Mutating a nanobody against a Microbulbifer antibiotic biosynthesis monooxygenase

Target, the monooxygenase (possibly a single domain of it): MVHLFLRGNVKDFNAWYKVFTEFMPKLKQMGATTTSVYREINNHRDVTVIHEFASKEDAIKYVNNPEVQEVRNQAGVLAPPQVWYTEIQ

Starting binder, a nanobody (VHH): QVQLVESGGALVQPGGSLRLSCAASGFSLSTGGARWYRQAPGKEREWVAAIFSSIDFTTYEDSVKGRFTISRDDARNTVYLQMNSLKPEDTAVYYCAAIDLRLIRGRVLKEEDYHWGQGTQVTVSS

Predicted complex (target, then binder):
């Protein structure tokens, strides 16, 4: 069980969230079993997403998929997100 | 080499429909994403719709959602924009843009990284 943390800056939160929500069914098909979305209280463009995957390999495939990178660009993500592959202790 | 050719733009009455086509050569649309943009006179070019082929995902700008549909035909290497319930504010030159995703190396792409067509004029007027 892997928890993938992604943190990045978006051009506009509402526009990003709309595309993200539309994309969630494809996220589930790609192996994201849970999804949580957070934004910094004082900076709504600073977004953190946490996904649960069955394996690190599946999480890596998702992060590095070129079309997923293009979906992030379309949603207004301004730079490649920071990425952590973690496990519950 | 890489070429995108739009067609299908016309003069149409409000409430009418048009289907735009964007034929690609020099690369395969099945391995990449394609987008439609539009530019009205005196305005900046704005995004309209995107299709992400290998993950089978589409997304739309709010003002066209429910009225426009982006699709593709891999056999013809062509992307389409079906425009229904057309309004005068849809009047613009429509551009197709695409990129070969095999060229992506984890970078954020800029508009200059895309291949662009020449545009096709859509006019919605009585």
């Amino acid at each position: 069980m892997v928890h993938l943390f992604l943190r990045g800056n978006v051009k506009d939160f509402n526009a990003w969230y709309k595309v993200f929500t539309e994309f969630m069914p494809k996220l589930k098909q790609m192996g994201a079993t849970t999804t949580s979305v957070y934004r910094e209280i004082n900076n709504h463009r600073d977004v953190t997403v946490i996904h649960e995957f069955a394996s690190k390999e599946d999480a890596i495939k998702y992060v590095n998929n070129p079309e997923v990178q293009e979906v992030r660009n379309q949603a207004g993500v301004l730079a490649p997100p920071q990425v952590w592959y973690t496990e519950i202790q | 080499q890489v070429q995108l050719v739009e067609s299908g733009g016309a003069l149409v009455q409000p409430g009418g429909s048009l289907r735009l086509s964007c034929a690609a050569s020099g690369f395969s649309l099945s391995t990449g994403g394609a987008r439609w943009y539009r530019q009205a006179p005196g305005k900046e070019r704005e995004w309209v719709a995107a299709i992400f082929s290998s993950i089978d995902f589409t997304t739309y700008e709010d003002s066209v959602k429910g009225r426009f549909t982006i699709s593709r035909d891999d056999a013809r290497n062509t992307v389409y924009l079906q425009m229904n319930s057309l309004k005068p504010e849809d009047t613009a030159v429509y551009y197709c843009a695409a990129i070969d995703l095999r060229l992506i190396r984890g970078r954020v792409l800029k508009e200059e990284d895309y291949h662009w067509g020449q545009g096709t004029q859509v006019t919605v007027s009585s």

The site lies mainly on two helical stretches of the target, Lys18 to Lys26 and Pro66 to Gln74, with the loop residue Pro80 at its edge. The binder's CDR2 loop reaches both stretches, CDR1 and CDR3 meet the second, and several framework residues add contacts. Residues are numbered sequentially along each chain, without an antibody numbering scheme.

All structures, and all verdicts on whether a mutation helps, harms or preserves binding, are computed rather than measured. Each round mutates the reference, meaning the best binder so far.

1. Ser53→Ala + Phe57→Met + Thr59→Val, all in CDR2. The Ser53 backbone hydrogen-bonds to target Glu67, Thr59 bonds to target Glu22, and Phe57 rests against target Val19, Glu22, Phe23, Lys26 and Val71. Under these mutations, predicted binding is worse. No reliable pose emerges, so the cause is uncertain, though losing a ring that spans both helices is a plausible cost.

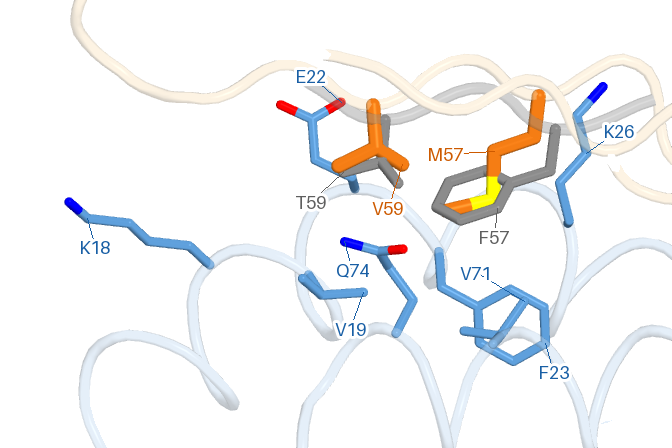
Phe57→Met + Thr59→Val near target Val19, Glu22, Phe23, Lys26 and Val71, with old side chains gray, new ones orange and target residues blue. Dashes in these pictures mark polar contacts in a single prediction; some don't hold up in repeat predictions, and the text doesn't count them.

2. Ile104→Leu + Arg107→Leu + Tyr114→Arg, all in CDR3. Ile104 and Arg107 only graze the target around Gln69, while Tyr114 hydrogen-bonds to target Glu70. The set is expected to raise affinity and becomes the reference. Arg114 forms a salt bridge with target Glu70 and bonds to target Asn73, and binder Arg35 and Trp47 gain hydrogen bonds. The leucines hardly engage, making the new charge pair the likeliest contributor, though this round does not isolate it.

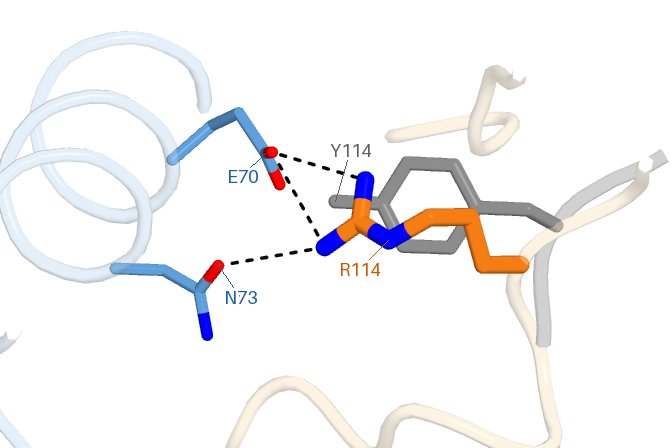
Tyr114→Arg beside target Glu70 and Asn73.

3. Arg35→Leu + Asp56→Trp + Arg105→Phe. Arg35 in CDR1 pairs with target Glu70 and bonds to target Asn73 and Gln74. Asp56 in CDR2 pairs with target Lys26, and Arg105 in CDR3 has no stable partner. The complex is likely far looser than with the reference. The variant cannot be placed with confidence, perhaps because hydrophobic side chains replace salt bridges to both helices.

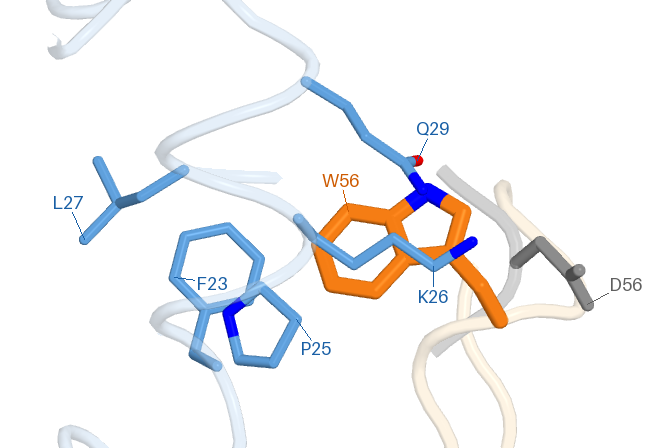
Asp56→Trp, laid onto the earlier design's pose, near target Phe23, Pro25, Lys26, Leu27 and Gln29.

4. Ile55→His + Leu101→Arg + Leu109→Ser. Ile55 in CDR2 lies against target Phe23 and Glu67. In CDR3, Leu101 covers target Pro66, Glu67 and Glu70, and Leu109 meets target Gln69, Glu70 and Asn73. This variant is predicted to associate much less readily than the reference. Its pose is unresolved. Each mutation removes an aliphatic side chain, which suggests that even this acidic surface needs nonpolar packing.

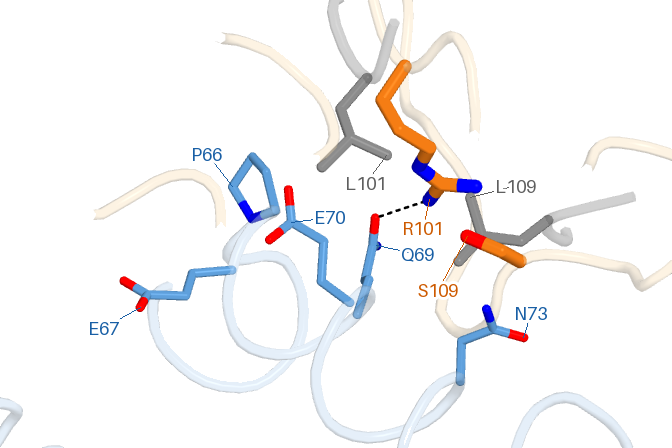
Leu101→Arg + Leu109→Ser with target Pro66, Glu67, Gln69, Glu70 and Asn73.

5. Ser53→Ile. This CDR2 serine meets target Glu67 through a backbone hydrogen bond. Predicted binding moves upward, and Ile53 joins the reference. The same bond persists and no new contact appears, so the contacts do not explain the gain. A β-branched side chain may help hold the loop in shape.

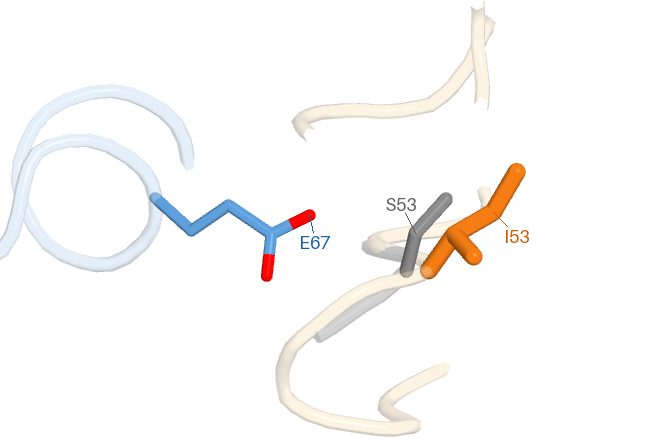
Ser53→Ile beside target Glu67.

6. Ile53→Lys + Glu111→Asn + Arg114→Leu. The Ile53 backbone bonds to target Glu67, Glu111 in CDR3 brushes target Asn73, and Arg114 engages target Glu70 and Asn73. The computed consequence is greatly weakened binding. There is no dependable pose to inspect. Leucine cannot keep the arginine's salt bridge, but giving up Ile53 may also count.

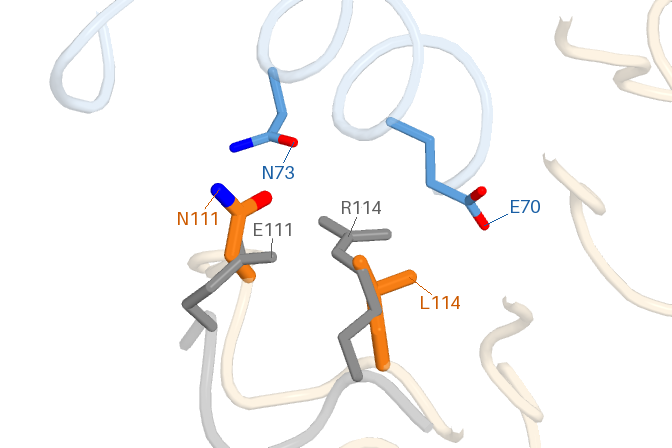
Arg114→Leu + Glu111→Asn near target Glu70 and Asn73.

7. Arg35→Gln + Phe52→Trp + Leu101→Phe. Arg35 bonds to target Glu70, Asn73 and Gln74, Phe52 in CDR2 sits on target Glu70, Val71 and Gln74, and Leu101 covers target Pro66, Glu67 and Glu70. Under these mutations, modelled binding is far worse. The binder finds no convincing placement. Losing a positive charge while enlarging two side chains around the same glutamate may spoil both pairing and fit.

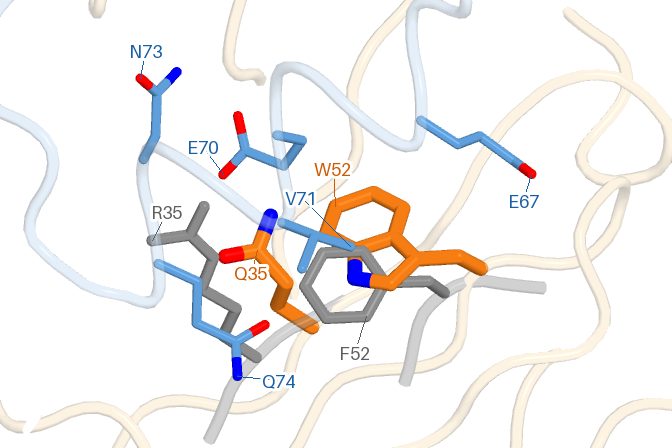
Phe52→Trp + Arg35→Gln with target Glu67, Glu70, Val71, Asn73 and Gln74.

8. Thr31→Arg + Asp56→Asn. Thr31 in CDR1 just reaches target Glu67, and Asp56 holds target Lys26 by a salt bridge and a backbone hydrogen bond. The pair is expected to lower affinity sharply. No trustworthy pose results. Asparagine has aspartate's size without its charge, so the salt bridge may matter, although the bulky Arg31 could also be responsible.

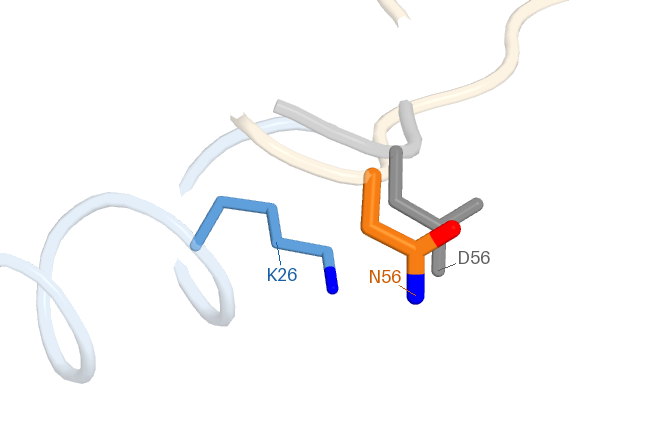
Asp56→Asn beside target Lys26.

9. Arg105→Pro. This CDR3 arginine makes no lasting contact with the target. The complex is likely about as tight as with the reference, which stays unchanged. Proline makes no stable contact either, while binder Ser54 and Val108 lose packing against target Glu67 and Pro80, respectively. The side chain at this position seems to contribute little.

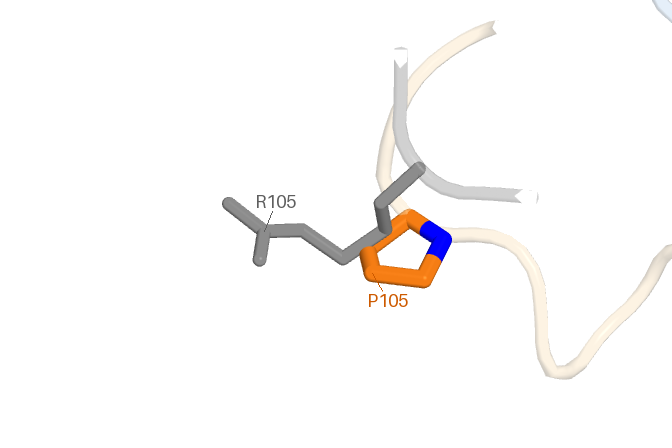
Arg105→Pro, with no target residue near enough to draw.

10. Arg114→Tyr. This restores the starting residue where arginine pairs with target Glu70 and bonds to target Asn73. The variant is predicted to associate far less readily than the reference. Tyrosine still hydrogen-bonds to Glu70, but the salt bridge goes, and binder Arg35 loses its bonds to target Asn73 and the Glu70 backbone. This single mutation isolates the value of Arg114, probably a matter of charge and of supporting neighbouring bonds.

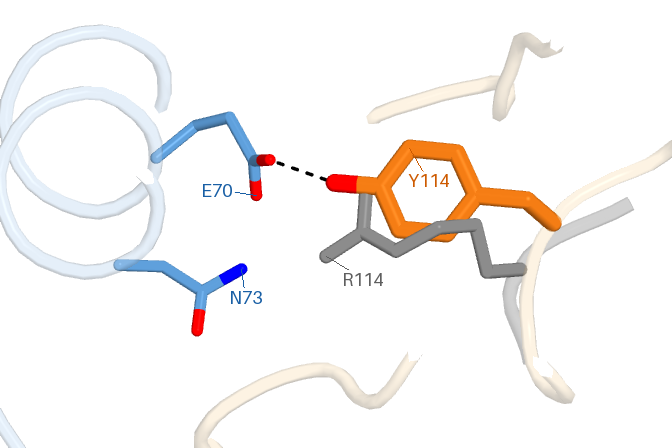
Arg114→Tyr beside target Glu70 and Asn73.

11. Phe52→Trp. The phenyl ring lies against target Glu70, Val71 and Gln74. The direction of predicted binding is downward. Tryptophan keeps those contacts, reaches target Glu67 and hydrogen-bonds to Glu70, yet binder Ala50, Ser54 and Ile99 all lose packing. The larger ring appears to cost its neighbours more than it adds.

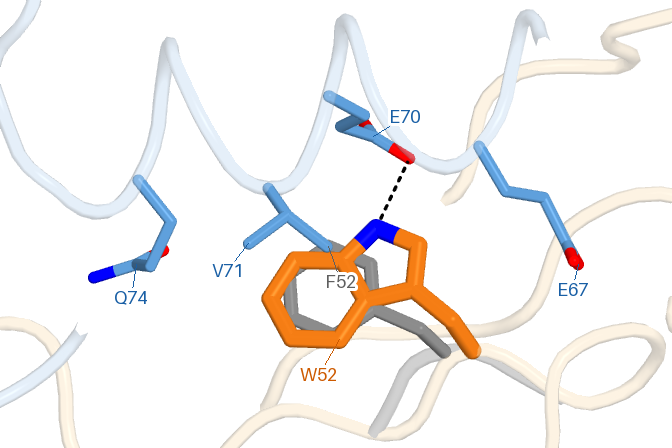
Phe52→Trp among target Glu67, Glu70, Val71 and Gln74.

12. Ile53→Ser + Ile99→Val. Ile53 bonds through its backbone to target Glu67, and Ile99 in CDR3 leans on target Glu70. The predicted consequence is much weaker binding. Both contacts survive, and only the packing of binder Ala50 on target Gln74 is lost, which explains little. The result agrees with the preference for Ile53 in round 5, and the shorter valine may add to the loss.

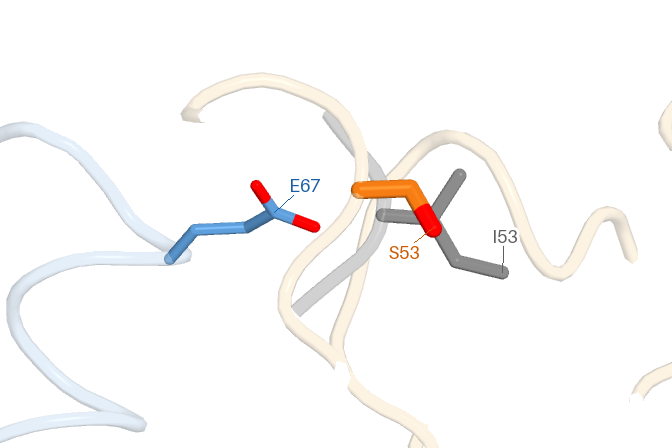
Ile53→Ser beside target Glu67.

13. Gly32→Asn + Ser54→Lys + Leu109→Asn. Gly32 in CDR1 skims target Glu67, Ser54 in CDR2 meets it through packing and a backbone bond, and Leu109 rests on target Gln69 and Glu70. Under these mutations, computed binding is far worse. Lys54 keeps the serine's contacts, but Asn109 disengages and binder Arg35 loses part of its network. The missing leucine or the loss of glycine's backbone freedom could be the cause.

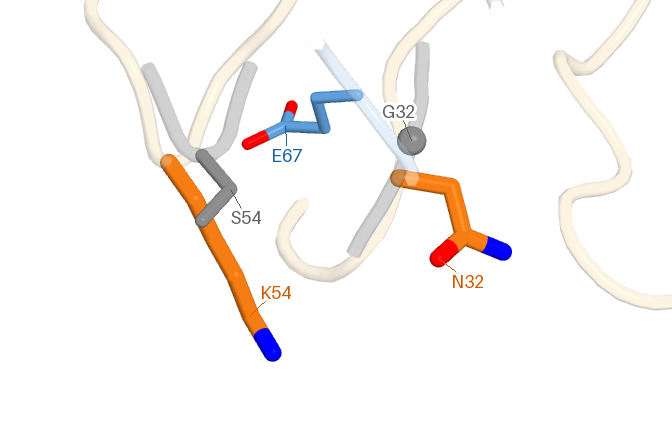
Ser54→Lys + Gly32→Asn near target Glu67.

14. Ile53→Arg + Val108→Trp + Arg114→Asn. The Ile53 backbone bonds to target Glu67, Val108 in CDR3 touches target Pro80, and Arg114 engages target Glu70 and Asn73. The combination is expected to lower affinity. Trp108 spreads over target Arg72, Val77, Ala79, Pro80 and Pro81, and binder Gly33 and Leu109 gain backbone bonds. However, Asn114 has no stable partner and binder Arg35 loses contacts, so the additions apparently fail to offset what is given up.

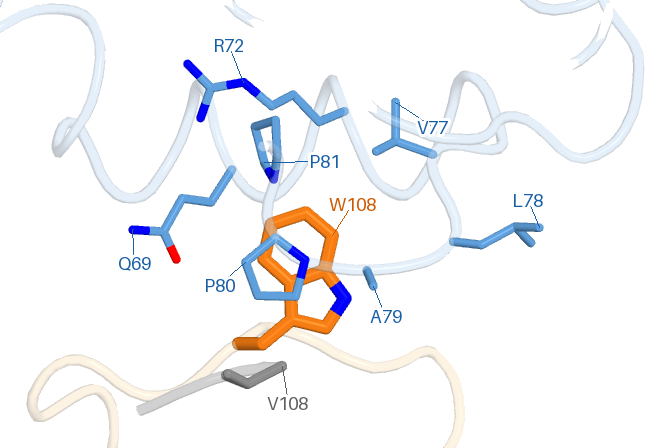
Val108→Trp with target Arg72, Val77, Ala79, Pro80 and Pro81.

15. Ile99→Asp. The isoleucine presses against target Glu70. Predicted binding moves steeply downward. Aspartate puts a negative charge beside that glutamate, and binder Arg35 loses its bonds to target Asn73 and the Glu70 backbone. Repulsion in place of nonpolar packing is the likely reason.

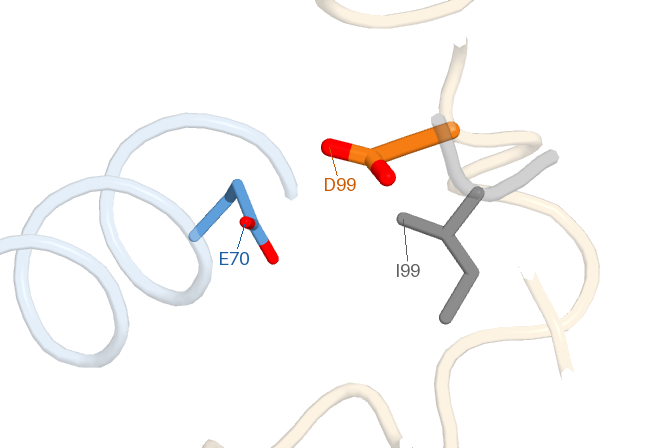
Ile99→Asp beside target Glu70.

16. Arg35→Lys + Leu101→His. Arg35 ties together target Glu70, Asn73 and Gln74, while Leu101 covers target Pro66, Glu67 and Glu70. The modelled consequence is weakened binding. Of those partners, Lys35 keeps only Gln74 and His101 only Pro66, and binder Ile53 loses its backbone bond. Lysine seems unable to reproduce the branched hydrogen bonding of arginine despite its charge, though either mutation could drive the loss.

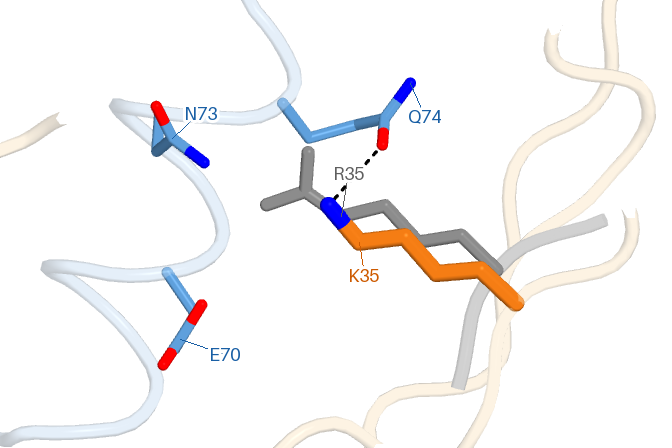
Arg35→Lys with target Glu70, Asn73 and Gln74.

17. Phe57→Glu. The ring nestles among target Val19, Glu22, Phe23, Lys26 and Val71. The variant is predicted to associate far less readily than the reference. No credible pose is found. A carboxylate probably suits this largely nonpolar patch poorly, since it must shed water and approach the like charge of target Glu22.

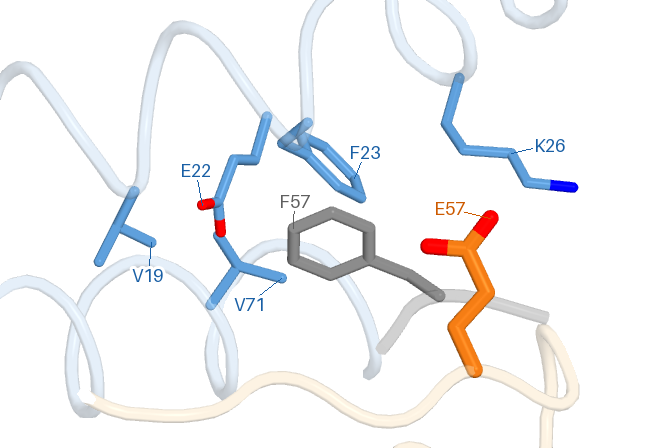
Phe57→Glu among target Val19, Glu22, Phe23, Lys26 and Val71.

18. Ser54→Arg + Leu107→Lys. Ser54 lies against target Glu67 and bonds to it through the backbone, and Leu107 scarcely reaches target Gln69. The direction of predicted binding is upward, and the variant becomes the reference. The contacts are essentially unchanged and do not explain the gain. Extra positive charge near an acidic helix may help, but neither mutation is tested alone, and a lysine at binder position 54 does not rescue the set in round 13.

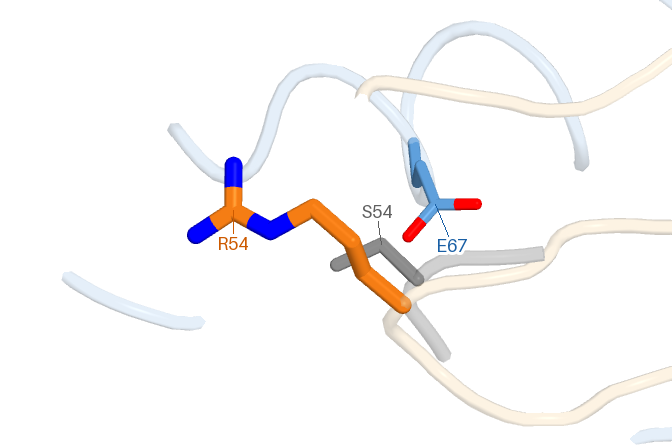
Ser54→Arg beside target Glu67.

The best design overall comes from round 18 and differs from the start by Ser53→Ile + Ser54→Arg + Ile104→Leu + Arg107→Lys + Tyr114→Arg. Its predicted binding is far better than that of the starting binder, and its interface is modelled with moderate confidence.

Final binder: QVQLVESGGALVQPGGSLRLSCAASGFSLSTGGARWYRQAPGKEREWVAAIFIRIDFTTYEDSVKGRFTISRDDARNTVYLQMNSLKPEDTAVYYCAAIDLRLLRGKVLKEEDRHWGQGTQVTVSS

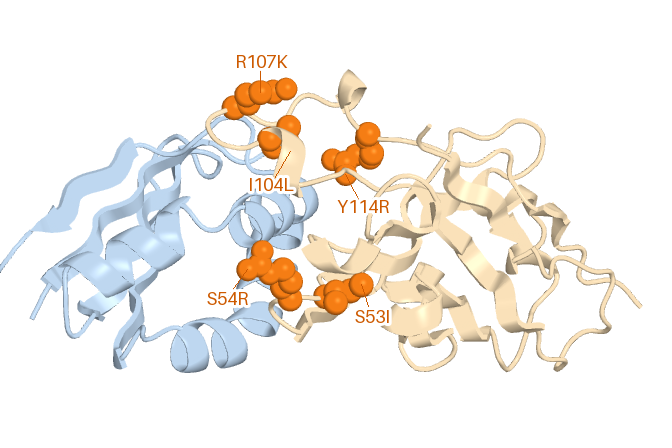
The whole final complex, with the target pale blue, the binder pale orange and side chains that differ from the start as orange spheres.

The predictions favor a binder that surrounds target Glu70 with positive charge and nonpolar packing. Binder Arg35 and Arg114 supply the salt bridges, with Arg35 also bonding to target Asn73 and Gln74, while binder Phe52, Ile99, Leu101 and Leu109 supply the packing. Single mutations support Arg114, Phe52 and Ile99, whereas the case for the others rests on combined changes.

In CDR2, the predictions favor isoleucine at 53, backbone bonds from positions 53 to 55 to target Glu67, and an aromatic Phe57 between the helices. They also appear to favor an acidic Asp56 opposite target Lys26, and Arg54 together with Lys107 in CDR3. Binder position 105 tolerates proline.

They disfavor an acid at binder position 57 or 99, tryptophan at 52, and variants that give up Arg35 or Arg114. Added contacts are no guarantee of better predicted binding when they come at the expense of the network around target Glu70.